The nanobody covered a stretch of β-sheet on CyaY, an iron-sulfur cluster assembly protein from Pseudomonadota, where hydrophobic side chains lay among charged ones and exposed backbone groups. All structures and outcomes here were computed, and no affinity was measured.

CyaY sequence: MDDSEFNALAEQALARIDAALEACDADLDFELAPGGVLEIEFADRSKIIVNRHSIAKEIWVAARAGGFHFRWDGASWRDTRDNAELMEKLSTLASQQAGEAIVLR

Starting nanobody: ELQLVESGGGLVQAGGSLTVSCAASGRTDIFNGMGWSRQAPGKERELVAGISNDGRTNYADSVKGRFTISRDNAKNTLYLQMNSLKPEDTAMYYCAAGYFSFEPPELGGHIYYWGQGTQVTVSG

Structure prediction before any mutation:
């Protein structure tokens, strides 16, 4: 995967996450900054950060529970440790930090 | 609010050792970890070490094997032990708090709080 292909796929993923956050019925503040960094802030001031790592060709997610890395498998973004799908993992992490069920599709 | 104050910087000869420390006052429990960054003159700030709330560590390749990060939770103090120092290690060293990726192969992070820094100068 070259840099151009990676950036296109990563940008699509961040846009999908942004849209899912706008559609979700939860009290979250979030911002997608230029350069592709998504910052989600919860009521307790904790955050989830979604960013890209062009050298590793990964999306990384930093949450209170820890850091998570995702790679494109040709069809979806998968956690490099447990193979969980990106949107499913984000839903779990966001639910933990919000203290309520949050589903990001 | 969180305040971070570094200390322990100084002048050291190449091959020598130095420990810098960071006193934290305020809440660190909303973050997933703490770490150390450095900035050499005319260069961008780079993250060199991180430690998670449960004690997992990761390092930049440039310092791996030479630097050791540790944390004393009772004193709310972060340490960086620097061994086998090189002139390239000359920099202002900043304590950092925020959200880190601790998975190999890369140490990365999004930092929300910084200290004022402590200068480390390696001669020779």
């Amino acid at each position: 995967m070259d840099d151009s292909e990676f950036n296109a796929l990563a940008e699509q993923a961040l846009a999908r996450i942004d849209a899912a956050l706008e559609a979700c019925d939860a009290d979250l503040d979030f911002e997608l900054a230029p350069g592709g960094v998504l910052e989600i802030e919860f009521a307790d001031r904790s955050k989830i950060i979604v960013n890209r790592h062009s050298i590793a060709k990964e999306i990384w997610v930093a949450a209170r529970a820890g850091g998570f890395h995702f790679r494109w498998d040709g069809a979806s973004w998968r956690d490099t440790r447990d193979n969980a799908e990106l949107m499913e993992k984000l839903s779990t992490l966001a639910s933990q930090q919000a203290g309520e069920a949050i589903v990001l599709r | 609010e969180l305040q971070l104050v570094e200390s322990g910087g100084g002048l050291v000869q190449a091959g020598g050792s130095l420990t810098v420390s960071c006193a934290a006052s305020g809440r660190t429990d909303i973050f997933n970890g703490m770490g150390w960054s450095r900035q050499a003159p005319g260069k961008e700030r780079e993250l060199v070490a991180g430690i998670s709330n449960d004690g997992r560590t990761n390092y930049a390749d440039s310092v791996k094997g030479r630097f050791t990060i540790s944390r004393d939770n009772a004193k709310n103090t972060l340490y960086l032990q620097m061994n086998s120092l090189k002139p390239e290690d000359t920099a202002m060293y900043y304590c950092a708090a925020g959200y880190f990726s601790f998975e190999p192969p890369e140490l990365g992070g999004h930092i929300y709080y910084w200290g004022q820094g402590t200068q480390v100068t390696v001669s020779g």

Numbering ran sequentially along each chain, without an antibody scheme. Each trial modified the best design so far, called the parent.

Trial 1 made Tyr99Ile in CDR3. The tyrosine lay against target Lys47, Ile49, Ala62 and Ala63 and hydrogen-bonded to the Lys47 backbone. As a variant of the parent, Tyr99Ile was a weaker predicted binder. No reliable pose emerged, but isoleucine could not have supplied that side-chain hydrogen bond.

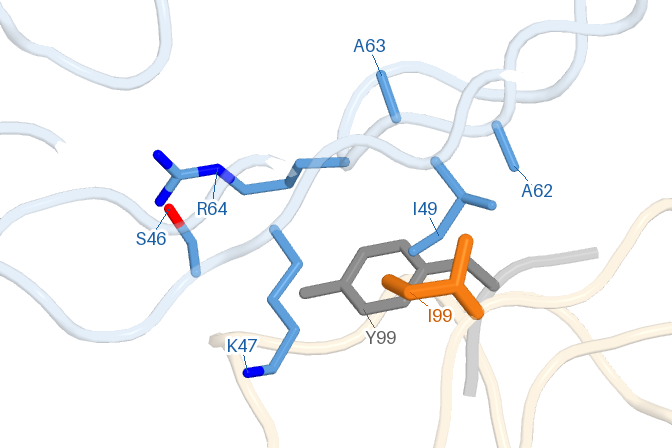
Tyr99Ile near target Lys47, Ile49 and Ala63, with the old side chain gray, the new one orange and target residues blue. Throughout, dashed lines are the polar contacts of just the one model drawn; only those that persist from model to model count as bonds in the text.

Trial 2, Asp29Phe, changed a CDR1 residue that only grazed target Arg64. The predicted outcome was a loss of binding. The variant could not be placed with confidence, leaving the cause unclear.

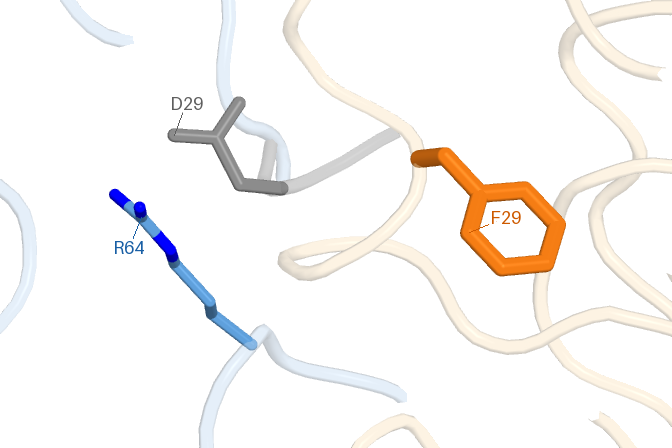
Asp29Phe overlaid on the parent's pose, beside target Arg64.

Trial 3 combined Asn32Ile/Tyr99Glu/Glu103His. Alongside the tyrosine's contacts, Asn32 in CDR1 bonded to the target's Ala63 backbone and touched Arg64, while Glu103 in CDR3 touched target His69 and formed a salt bridge with Arg81. Judged against the parent, the modelled hold was far looser. There was no dependable pose. Disturbing several polar contacts together probably hurt, though no single substitution could be blamed.

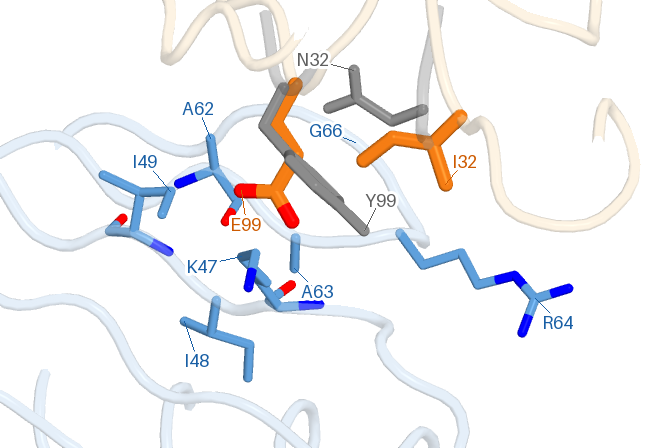
Tyr99Glu and Asn32Ile overlaid on the parent's pose, near target Lys47, Ala63 and Arg64.

Trial 4, Asn32Ile/Ser101Val/Glu103Gln, revisited two of those positions and added CDR3's Ser101, which rested on target Trp60 and bonded to His69. Against the parent, predicted binding was far weaker. The pose was again uncertain. Since Tyr99 was intact, the result suggested that at least one of these other positions also mattered.

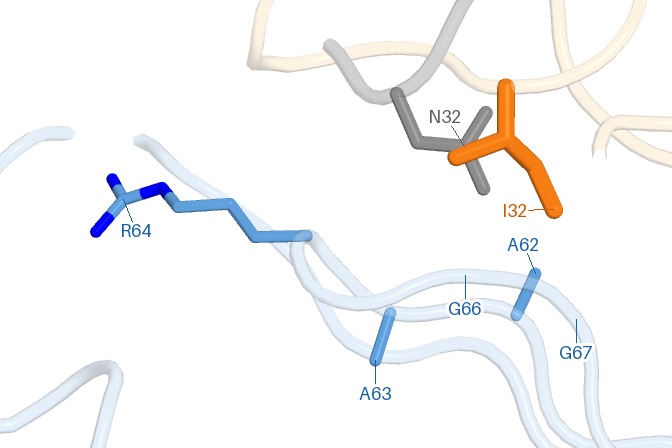
Asn32Ile near target Ala63, Arg64 and Gly66.

Trial 5 made Ser101Asn/Gly108Arg/Tyr112Glu, all in CDR3. Besides the serine's contacts, Gly108 skimmed target Trp60, and Tyr112 lay against target Glu39, Lys47 and Ile49, bonding to Glu39. The variant was a stronger predicted binder and became the parent. Asn101 kept the serine's partners, Arg108 reached target His53, and Glu112 formed a salt bridge with target Lys47 despite the like charge of Glu39 nearby. Binder His110 also gained a hydrogen bond to that glutamate. Better polar pairing may have helped, but the substitutions' shares were unresolved.

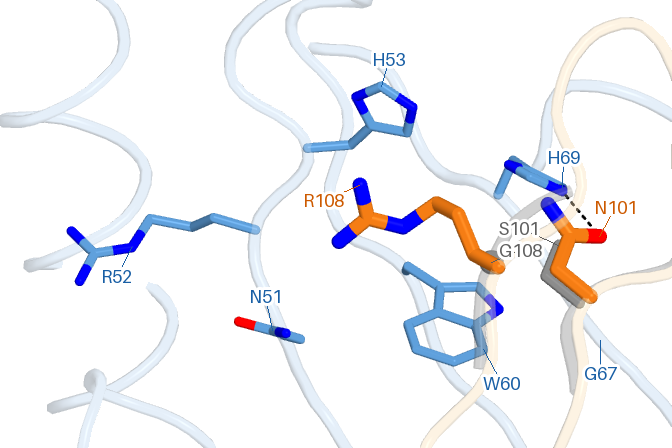
Ser101Asn and Gly108Arg near target His53, Trp60 and His69.

Trial 6, His110Met, replaced the CDR3 histidine that now bonded to target Glu39 and touched Ile49. The computed outcome was a loss of binding. Methionine kept only the Ile49 contact, suggesting that hydrophobic packing could not replace a hydrogen-bond donor facing the carboxylate.

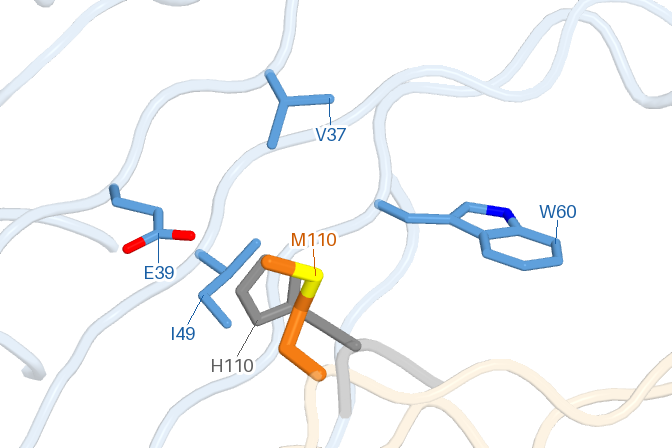
His110Met near target Glu39 and Ile49.

Trial 7, Arg108Ser, shortened the side chain lying on target His53. The predicted hold was neither firmer nor looser than that of the parent, which was retained. Serine merely brushed target Trp60, and binder Glu106 settled against that ring. The arginine thus seemed unlikely to explain the gain in trial 5.

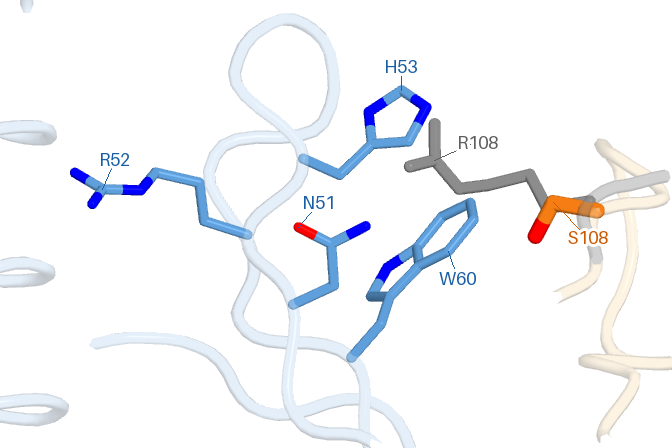
Arg108Ser near target His53 and Trp60.

Trial 8, Phe102Leu, altered a CDR3 residue with no persistent target contact. Against the parent, computed binding was stronger, and the substitution was kept. Leucine made no lasting contact either, but Asn101 bonded to the target's Phe68 backbone while losing its packing on His69, and Arg108 met target Trp60. The effect was probably indirect, perhaps through loop shape.

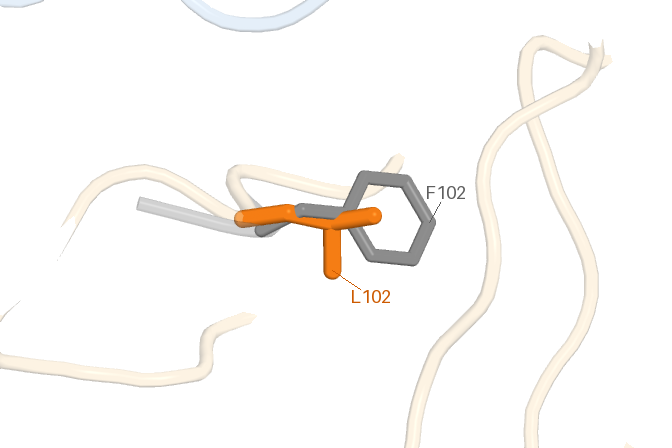
Phe102Leu, with no target residue close enough to draw.

Trial 9, Glu103Asp, shortened the acid paired with target Arg81. The variant was predicted to be about as effective a binder, and the parent stayed. Aspartate preserved the salt bridge, so either length apparently served.

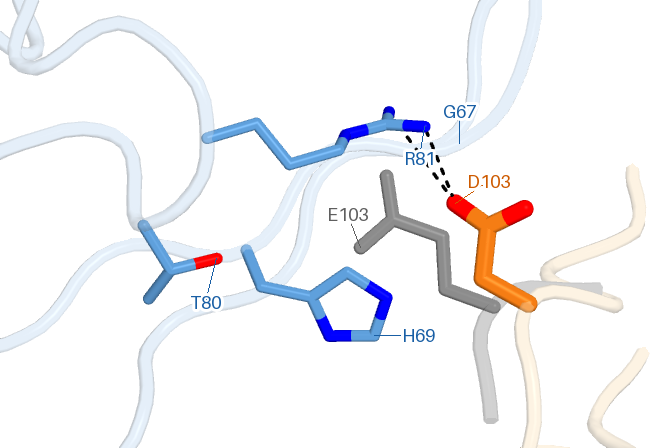
Glu103Asp near target His69 and Arg81.

Trial 10 made Arg56Tyr in CDR2, where the arginine sat close to target Arg81. The predicted outcome was a gain in binding, and this became the parent. Tyrosine packed against Arg81 and hydrogen-bonded to it. Binder Asp54 reached target Gly66 and Gly67, and Asn101 moved its backbone bond from target Phe68 to Val61. Relief of repulsion between positive charges was a likely reason.

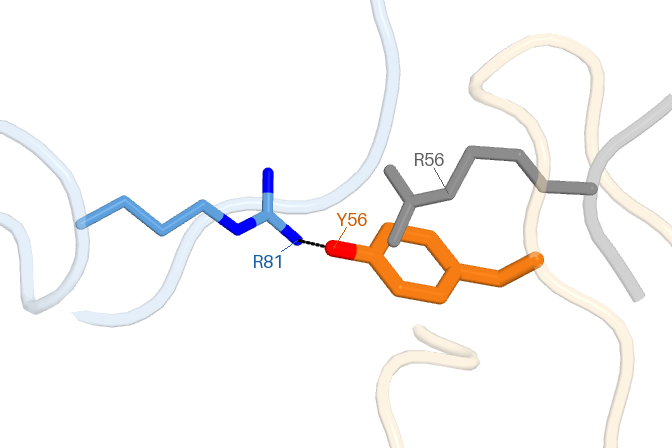
Arg56Tyr beside target Arg81.

Trial 11, Tyr99Val, returned to the tyrosine, still bonded to the target's Lys47 backbone and touching Ile49 and Ala63. Judged against the parent, the modelled hold was far looser. Valine touched target Ile49 and Ala62 but lost Lys47 and Ala63, and the contacts of binder Asp54 disappeared. It was probably too short for the site, and it lacked a hydroxyl.

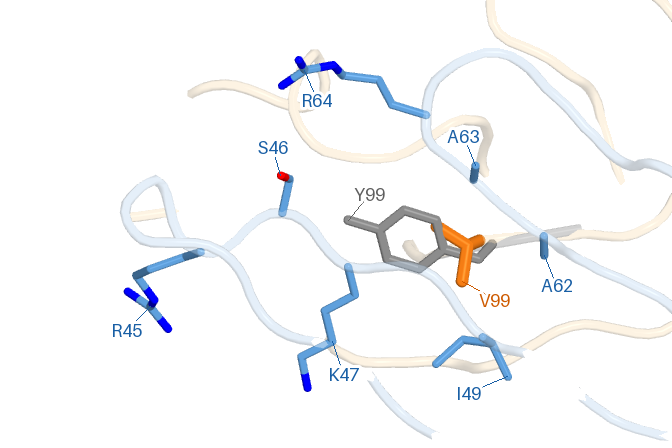
Tyr99Val near target Lys47, Ile49 and Ala62.

Trial 12, Tyr99Trp, put a larger aromatic ring among the same target residues. Against the parent, predicted binding was far weaker. Tryptophan covered target Ser46, Lys47, Ile49 and Ala63 but made no backbone hydrogen bond. Together with the isoleucine and valine variants, this implied that the site depended on tyrosine's particular shape and hydroxyl.

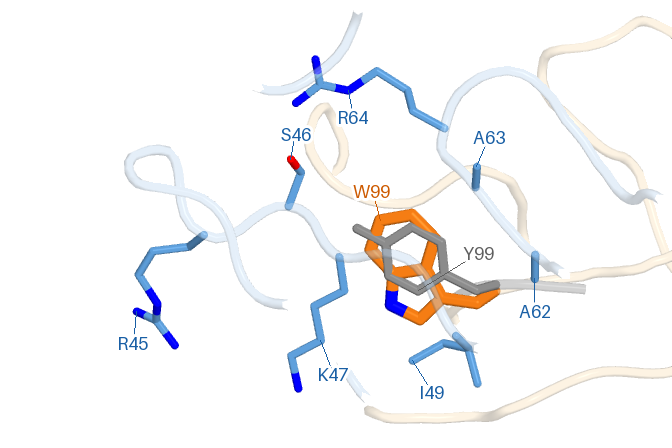
Tyr99Trp near target Ser46, Lys47, Ile49 and Ala63.

Trial 13, Asn101Asp, changed the amide that rested on target Trp60 and bonded to the Val61 backbone. The variant was a weaker predicted binder than the parent. Aspartate kept Trp60 and bonded to target His69 instead, while binder Asp54 lost its contacts. A new salt bridge from Arg108 to target Glu58 did not compensate. The likely cost was that a carboxylate could not donate a hydrogen bond to a backbone carbonyl.

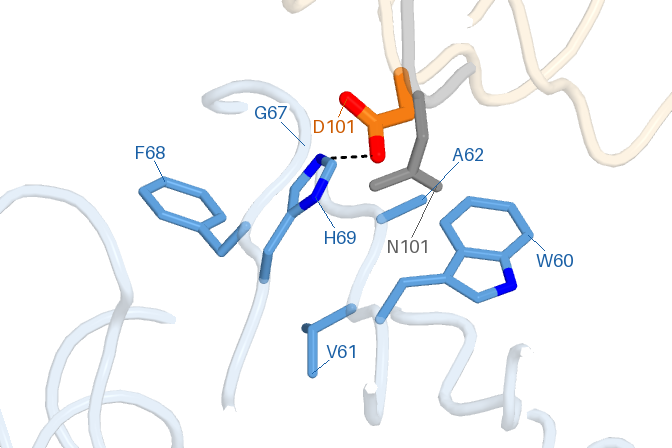
Asn101Asp near target Trp60, Val61 and His69.

Trial 14 combined Asp29Ser/Tyr99Ala/Arg108Tyr. Asp29 grazed target Arg64, Tyr99 occupied its site by target Lys47, and Arg108 lay on target Trp60. The computed outcome was a large loss of binding. No trustworthy pose was found. Earlier trials made the removal of Tyr99 the main suspect, although this one did not isolate it.

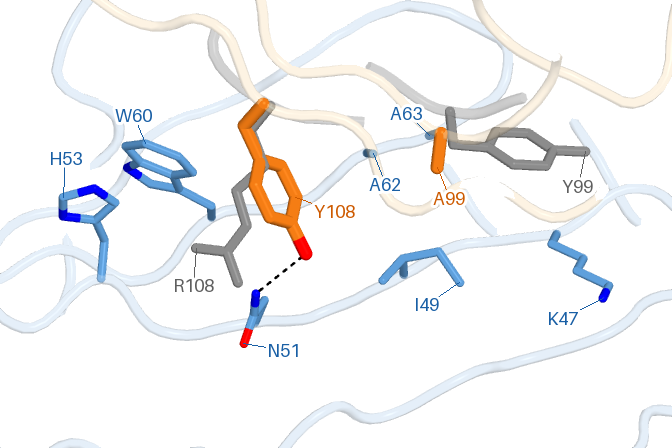
Tyr99Ala and Arg108Tyr near target Lys47, Ile49, His53 and Trp60.

Trial 15, Glu106Gly, removed a CDR3 side chain that touched target Trp60 and lay near Glu58. The predicted hold was firmer than the parent's, and the substitution was carried forward. Glycine scarcely reached Trp60 and binder Asp54 lost its contacts, but Arg108 gained a bond to the target's Arg52 backbone. Removing an acid from beside another acid probably helped, as may glycine's backbone freedom.

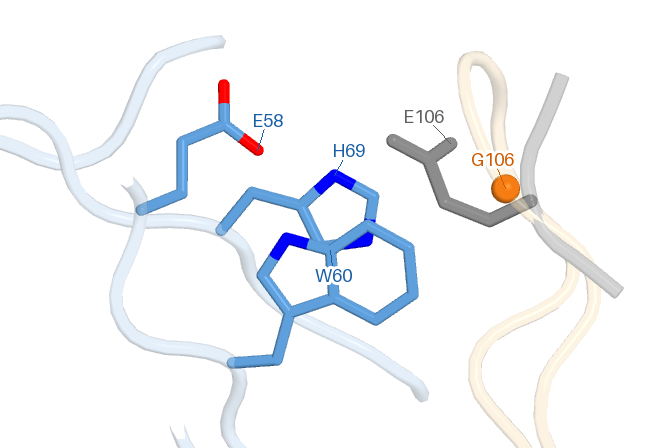
Glu106Gly near target Glu58 and Trp60.

Trial 16, Glu103Ser, replaced the acid that touched target Gly67 and paired with Arg81. Against the parent, computed binding was about equivalent, so Glu103 stayed. Serine made only glancing contacts, while Asp54 bonded to the target's Gly67 backbone and Tyr56 to target Arg81. These bonds may have offset the missing salt bridge.

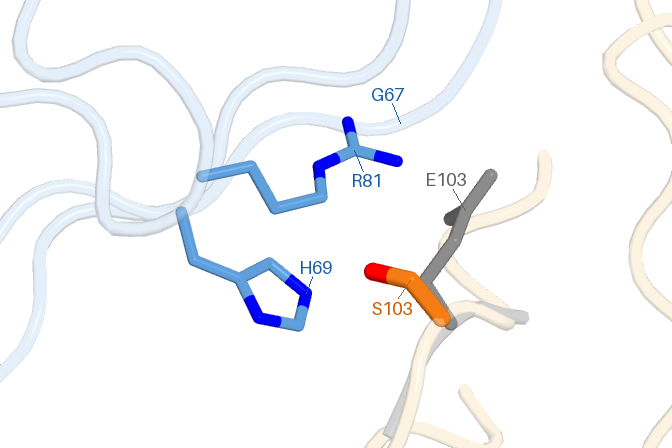
Glu103Ser near target Gly67, His69 and Arg81.

The best design came from trial 15 and carried Arg56Tyr/Ser101Asn/Phe102Leu/Glu106Gly/Gly108Arg/Tyr112Glu. It was predicted to bind far better than the starting nanobody, with a confidently modelled interface.

Final nanobody: ELQLVESGGGLVQAGGSLTVSCAASGRTDIFNGMGWSRQAPGKERELVAGISNDGYTNYADSVKGRFTISRDNAKNTLYLQMNSLKPEDTAMYYCAAGYFNLEPPGLRGHIEYWGQGTQVTVSG

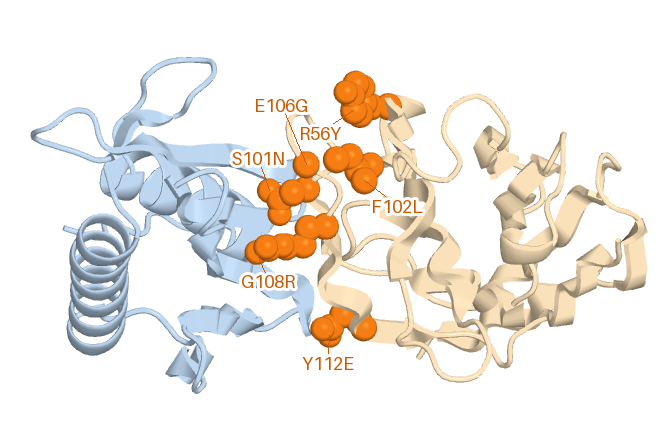
The final complex, with CyaY pale blue, the nanobody pale orange and side chains that differ from the start as orange spheres.

Overall, the predictions favored a CDR3 that combined packing on the sheet with well-placed hydrogen bonds: tyrosine at 99 for the target's Lys47 backbone, asparagine at 101 for its Trp60 and Val61 backbone, and histidine at 110 for its Glu39. Glu112 paired with target Lys47, Asn32 bonded to the target's Ala63 backbone and Ile30 lay on target Arg45 and Ser46, though none was tested alone. Leucine was preferred to phenylalanine at binder position 102, while 103 and 108 each tolerated serine.

The predictions also favored uncharged residues where like charges had faced each other: tyrosine at 56 near target Arg81, although that contact was not steady in the final model, and glycine at 106 near target Glu58. The choices they argued against were those like-charge pairings, an acid at 101, methionine at 110 and, above all, replacing Tyr99, whether with a smaller side chain or a larger one.